# Mutational analysis of a nanobody designed against a CRM domain protein

The target is a bacterial protein containing a CRM domain, a small RNA-binding fold.

Target sequence: MTSKQRAYLRSLAMNLTPLFQIGKSSLTPELVTAVTEGFHTHELIKITVLKNCMEDPRKIAEMLAGRTRSEVVQVIGRKIILYRPFKDEPKIILPKS

Starting nanobody: EVQLLESGGGLVQPGGSLRLSCAASGFYFSYNDMSWVRQAPGKGPEWVSGISFNGANTYYADSVQGRFTISRDNSKNTLYLQMNSLRAEDTAVYYCARARSIPISPGRPRHEVFSRGQGTLVTVSS

Predicted starting complex, target first:
Amino acid sequence: MTSKQRAYLRSLAMNLTPLFQIGKSSLTPELVTAVTEGFHTHELIKITVLKNCMEDPRKIAEMLAGRTRSEVVQVIGRKIILYRPFKDEPKIILPKS
Amino acid sequence: EVQLLESGGGLVQPGGSLRLSCAASGFYFSYNDMSWVRQAPGKGPEWVSGISFNGANTYYADSVQGRFTISRDNSKNTLYLQMNSLRAEDTAVYYCARARSIPISPGRPRHEVFSRGQGTLVTVSS
């Protein structure tokens, strides 16, 4: 993913409502399943890491992206943005490099 | 298997009200955005309303804004549409639907329906 494509996805994500919150249990198998199912209806997902979660949001983002086969677009403060295009046809059209 | 079962349709006079329900099963309802779509006789499908997975964001077509209210109860896997001030042009089969939420930089997301139920008929006539 190019810097231009990443910047475009960040601009789309700016006003997204977080779909998931991560609390003191941190990254769980249930969360991985839920985020994977969320990608059925979303290509771009925002997640809030609550203050009671003691793990680093950047580490959580990398592990969660790997387990959901998605890409980390952004980690800013305690918010994580993940991207996974729909397998049949991407609906977010990324700019060409 | 995904199932969406609409109910609550019927015959009502203009100005009247109806509340539609949709029982959902076979998927994680609380992780999915949902929509109502309607199809009037001899017309193509028309998106009516959408709601985010947690109920925090609701969206309406201009034709129903201010008259219809979408809601959901994730504990009961149920989607609702409260229809007030009904008009003859609201006559249609109403479908409960799963929708993809596609962000578009300015404005609200575009909603693309990818599965729907069998529908419930609403007839508004004097």

The target site comprises a helical face (Thr33, Ala34, Glu37, His40, Thr41), the adjoining His42 and Leu44, residues between Leu12 and Phe20, and a loop bearing Phe86, Asp88, Lys91 and Ile92. Numbering is sequential along each chain, and residues below belong to the nanobody unless assigned to the target.

All structures, and all judgments that binding rises, falls or holds, come from computation rather than measurement. Each mutant is made from and compared with the template, the best design so far.

## 1. Serine 101 to arginine

Ser101 in CDR3 forms a backbone-to-backbone hydrogen bond with target Thr41. Arginine is predicted to destabilize the complex severely. No reliable binding mode emerges, perhaps because the long side chain cannot fit where the backbones meet.

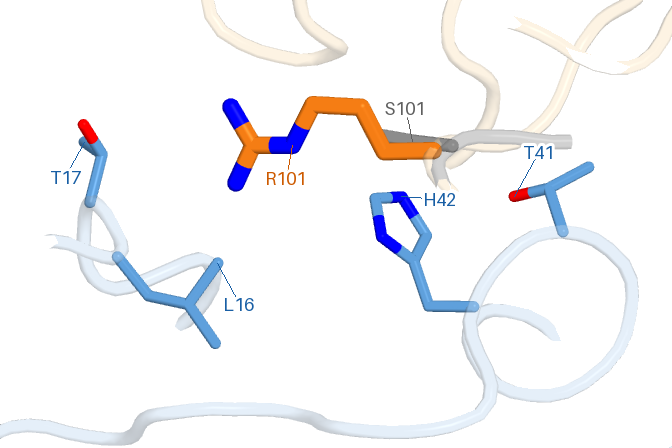
Serine 101 to arginine on the template pose near target Thr41 and His42, with the old side chain gray, the new orange and target residues blue. Dashes in these pictures mark polar contacts in a single prediction; the text counts only contacts that most of the models share.

## 2. Phenylalanine 114 to asparagine

Phe114 in CDR3 rests against target Thr41. Predicted binding is sharply reduced, and the nanobody cannot be placed with confidence. A small polar amide probably cannot replace the ring's nonpolar cover over the threonine.

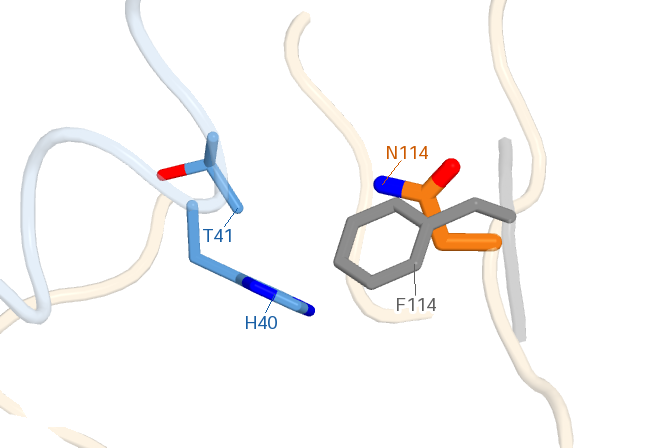
Phenylalanine 114 to asparagine on the template pose, beside target His40 and Thr41.

## 3. Tyrosine 28 to phenylalanine, asparagine 32 to serine, phenylalanine 114 to alanine

In CDR1, Tyr28 lies against target Thr33 and Glu37, while Asn32 grazes target Thr41, which Phe114 also contacts. The combination is computed to be highly unfavorable and has no dependable pose. Loss of the Phe114 ring may contribute, as in mutant 2, but is not isolated here.

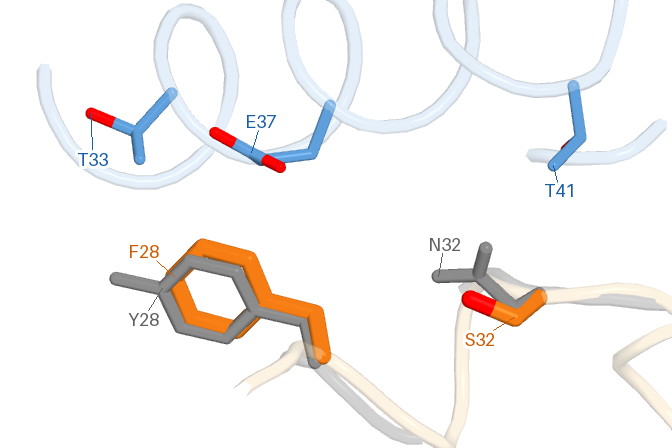
Tyrosine 28 to phenylalanine and asparagine 32 to serine, overlaid near target Thr33, Glu37 and Thr41.

## 4. Tyrosine 28 to phenylalanine, serine 101 to glycine, phenylalanine 114 to glycine

Tyr28 meets target Thr33 and Glu37, and the other two residues engage target Thr41. This mutant greatly underperforms in silico, leaving its contacts uncertain. The glycines may loosen CDR3 as well as remove packing surface.

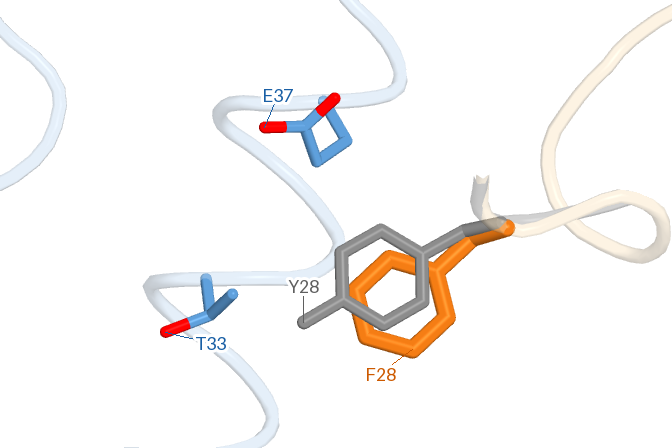
Tyrosine 28 to phenylalanine on the template pose, beside target Thr33 and Glu37.

## 5. Isoleucine 104 to threonine

Ile104 in CDR3 only brushes target Leu12. Predicted binding is greatly improved, and this mutant becomes the template.

Thr104 remains just as peripheral, but contacts change elsewhere. Asn32 now hydrogen bonds to target Thr41, Arg98 takes over from Arg100 in packing against that residue, and Phe53 in CDR2 reaches target Thr17. The benefit may come from a subtle reseating of the loops, since the local contact does not explain it.

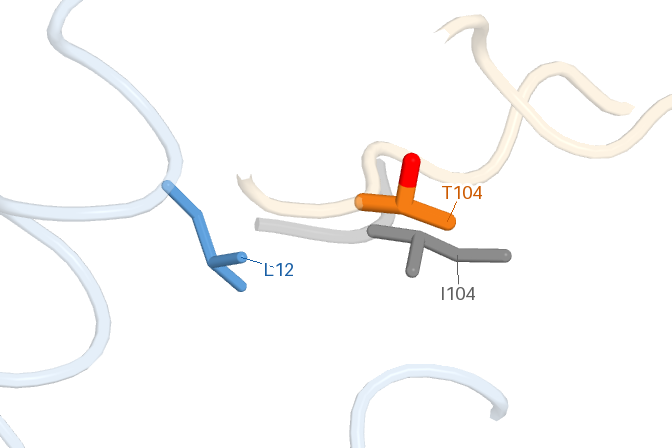
Isoleucine 104 to threonine beside target Leu12.

## 6. Alanine 99 to leucine

Ala99 in CDR3 makes marginal contact with target Thr41. Leucine is computed to be strongly unfavorable on this template. No convincing complex forms, a result that so slight an original contact does not explain.

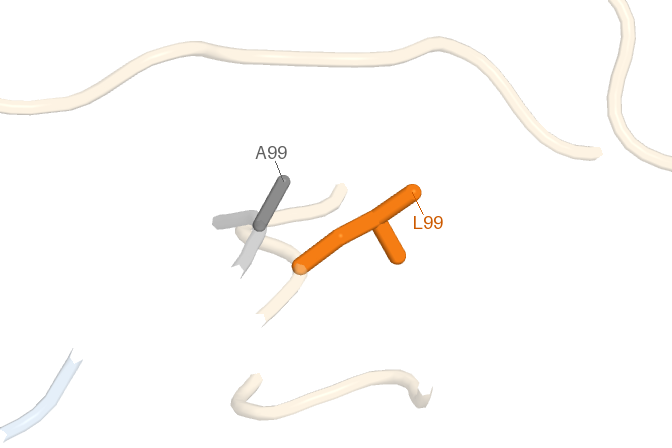
Alanine 99 to leucine on the template pose, with no target residue close enough to draw.

## 7. Tyrosine 28 to isoleucine

In the current template, Tyr28 lies on target Ala34 and Glu37. The mutation is predicted to destabilize the complex markedly. Ile28 finds no lasting contact and the nanobody shifts, separating Phe53 from target Thr17 and Arg98 from target Thr41, and breaking the salt bridge from Arg100 to target Asp88. A shorter, branched side chain apparently cannot brace against the helix as the flat ring does.

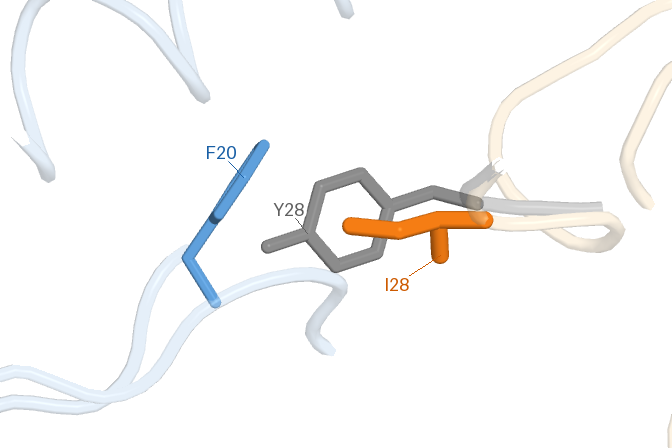
Tyrosine 28 to isoleucine, with the template laid onto the new pose and target Phe20 drawn.

## 8. Arginine 98 to lysine

Arg98 in CDR3 leans on target Thr41. With lysine, predicted binding is drastically reduced and the pose is unresolved. Because the charge is retained, arginine's reach or flat guanidinium group is probably what matters.

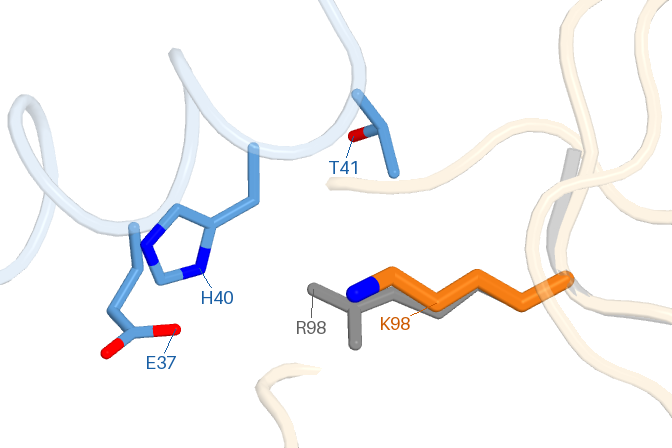
Arginine 98 to lysine, overlaid near target Glu37, His40 and Thr41.

## 9. Tyrosine 31 to isoleucine, asparagine 54 to leucine, glutamate 112 to methionine

Tyr31 in CDR1 covers target Leu19 and Phe20, Asn54 in CDR2 skims target Thr17, and Glu112 in CDR3 forms a salt bridge with target Lys91. The mutant underperforms badly in silico, with no credible placement. Losing either the aromatic ring or the charge pair could be responsible, though the mutations cannot be separated.

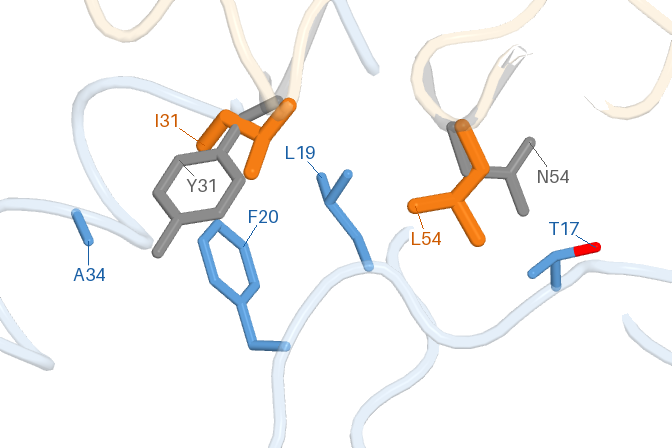
Tyrosine 31 to isoleucine and asparagine 54 to leucine, overlaid near target Thr17, Leu19 and Phe20.

## 10. Threonine 58 to lysine, serine 101 to glycine, proline 109 to glutamate

Thr58 in CDR2 and Pro109 in CDR3 lack persistent target contacts, whereas Ser101 bonds to the backbone of target Thr41. Together the mutations are computed to be very unfavorable, and the interface is poorly defined. Glycine can still make a backbone bond, but adding it while removing a proline may leave CDR3 too flexible.

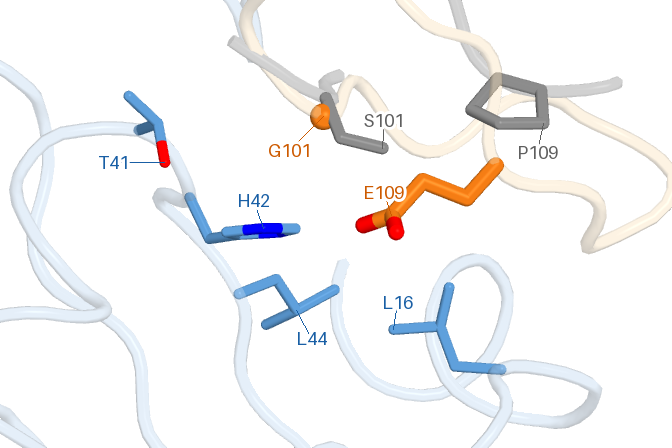
Serine 101 to glycine and proline 109 to glutamate, with target Leu16, Thr41, His42 and Leu44.

## 11. Serine 30 to arginine, asparagine 57 to lysine, alanine 99 to leucine

Ser30 in CDR1 and Asn57 in CDR2 have no regular target partner, and Ala99 grazes target Thr41. The combination is predicted to stabilize the complex, and all three mutations join Thr104 in the template.

Arg30 and Lys57 also lack partners, and Leu99 stays marginal. The neighboring Arg100, however, regains its packing against target Thr41 and no longer sits close to the like charge of target Lys91, which may relieve repulsion. Leu99 alone is unfavorable in mutant 6, so its effect appears to depend on one or both accompanying mutations; the contacts do not show how.

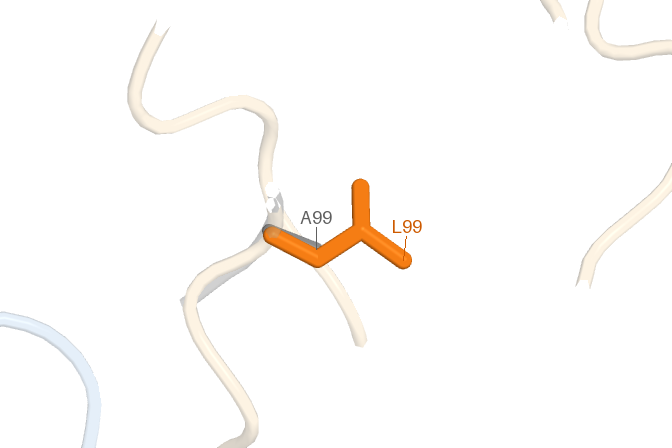
Alanine 99 to leucine, with no target residue close enough to draw.

## 12. Arginine 98 to histidine, arginine 100 to histidine, phenylalanine 114 to leucine

All three residues press on target Thr41. Arg100 also contacts target Phe86, hydrogen bonds to the backbone of target His40 and pairs with target Asp88. Predicted binding is severely reduced, and no trustworthy pose remains. Histidine, shorter and mostly neutral, is unlikely to sustain the salt bridge, and all three mutations may thin the packing.

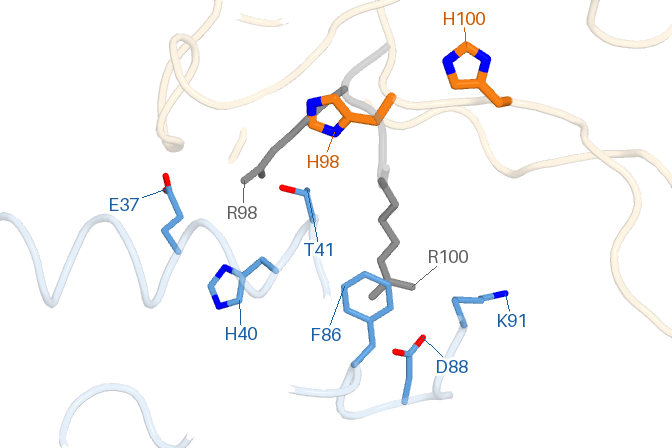
Arginines 98 and 100 to histidine, overlaid near target His40, Thr41, Phe86 and Asp88.

## 13. Threonine 104 to leucine

Thr104 lightly touches target Leu12. Predicted binding is essentially unchanged, so the template keeps threonine. Leu104 makes the same glancing contact. Its tolerance suggests that the gain in mutant 5 does not reflect a simple need for polarity, although the templates differ.

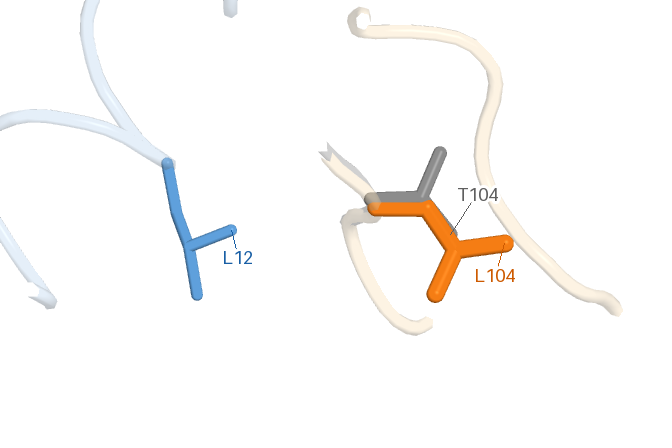
Threonine 104 to leucine beside target Leu12.

## 14. Tyrosine 31 to phenylalanine, threonine 104 to leucine, phenylalanine 114 to leucine

Tyr31 sits on target Leu19 and Phe20, Thr104 brushes target Leu12, and Phe114 covers target Thr41. This set is predicted to destabilize the complex greatly, and its contacts cannot be assigned. Since Leu104 is tolerated alone, the likelier cause is loss of the Tyr31 hydroxyl, the Phe114 ring or both.

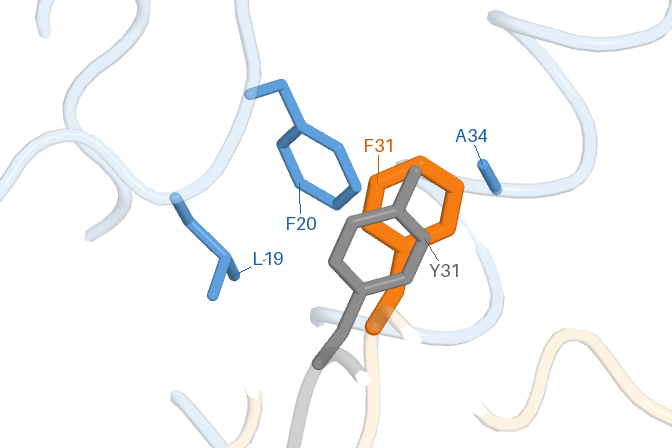
Tyrosine 31 to phenylalanine, with target Leu19, Phe20 and Ala34.

## 15. Phenylalanine 27 to tryptophan

Phe27 in CDR1 scarcely reaches target Glu37. Tryptophan is computed to be highly unfavorable, yielding no settled binding mode. This position often packs into the nanobody itself, so a larger ring may distort CDR1.

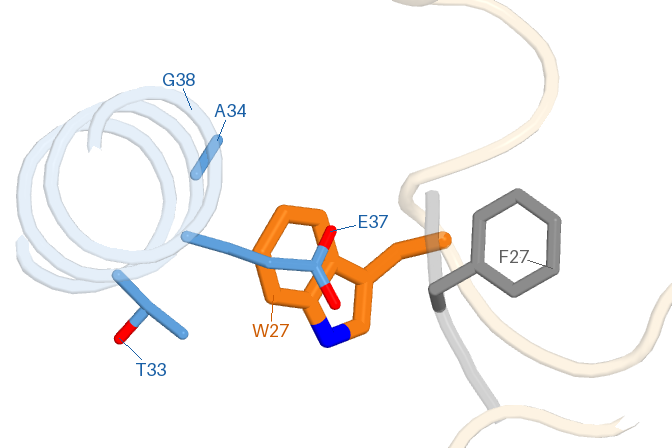
Phenylalanine 27 to tryptophan, overlaid near target Thr33, Ala34, Glu37 and Gly38.

## 16. Tyrosine 28 to tryptophan, tyrosine 31 to phenylalanine, arginine 98 to lysine

Tyr28 spans target Thr33, Ala34 and Glu37, with a hydrogen bond from its backbone to the last. Tyr31 contacts target Leu19 and Phe20, and Arg98 meets target Thr41. In silico, the mutant underperforms by a wide margin and cannot be positioned reliably. Lys98, unfavorable alone in mutant 8, may suffice to explain this, leaving the aromatic exchanges unresolved.

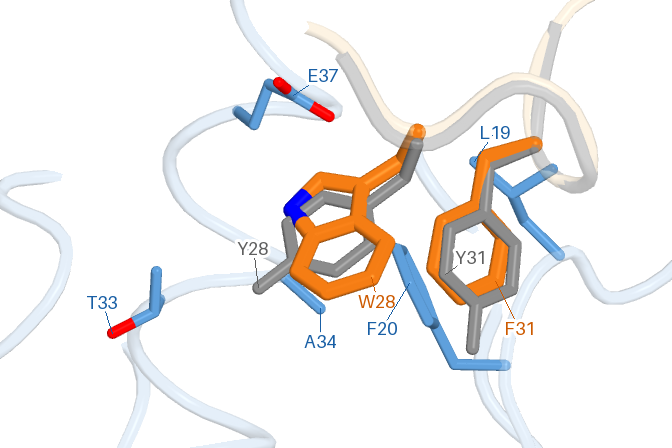
Tyrosine 28 to tryptophan and tyrosine 31 to phenylalanine, overlaid near target Leu19, Phe20, Thr33, Ala34 and Glu37.

## Final design

The best design is mutant 11, which carries Arg30, Lys57, Leu99 and the inherited Thr104. Its interface is modelled with confidence, and predicted binding is greatly improved over the starting nanobody.

Final sequence: EVQLLESGGGLVQPGGSLRLSCAASGFYFRYNDMSWVRQAPGKGPEWVSGISFNGAKTYYADSVQGRFTISRDNSKNTLYLQMNSLRAEDTAVYYCARLRSIPTSPGRPRHEVFSRGQGTLVTVSS

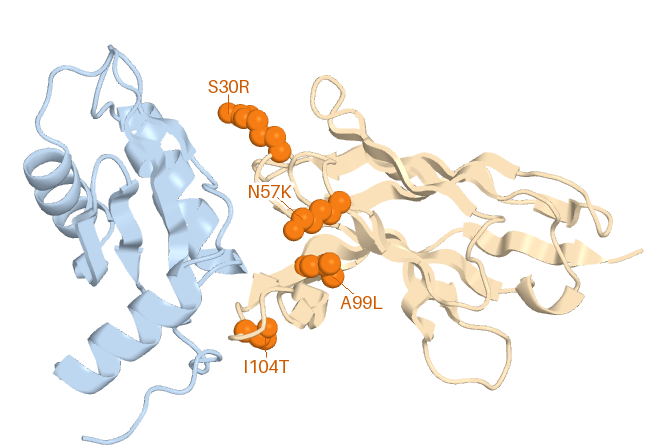
The final complex, with the target pale blue, the nanobody pale orange and side chains that differ from the start as orange spheres.

## What the target wants from a binder

The predictions favor an interface centered on target Thr41, with hydrogen bonds from Asn32 and the backbone of a small Ser101, and packing from Arg98, Arg100 and an aromatic Phe114. On one flank they favor aromatic rings: Tyr28 on the target helix, Tyr31 on target Leu19 and Phe20, and Phe53 on target Thr17 and Leu19. On the other, the modelled complex pairs Arg100 with target Asp88 and Glu112 with target Lys91, while nonpolar Ile102 lies along that lysine and Pro103 meets target Leu12, Leu44 and Ile92. Single mutations support the choices at positions 28, 98, 101 and 114; the others rest on modelled contacts or combined mutations.

The predictions disfavor tryptophan at 27, isoleucine at 28, lysine at 98, arginine at 101, and every tested mutant that removes the Phe114 ring or adds glycine to CDR3. They favor preserving the central contacts and varying residues with little direct contact, as with threonine at 104, or leucine at 99 when accompanied by Arg30 and Lys57.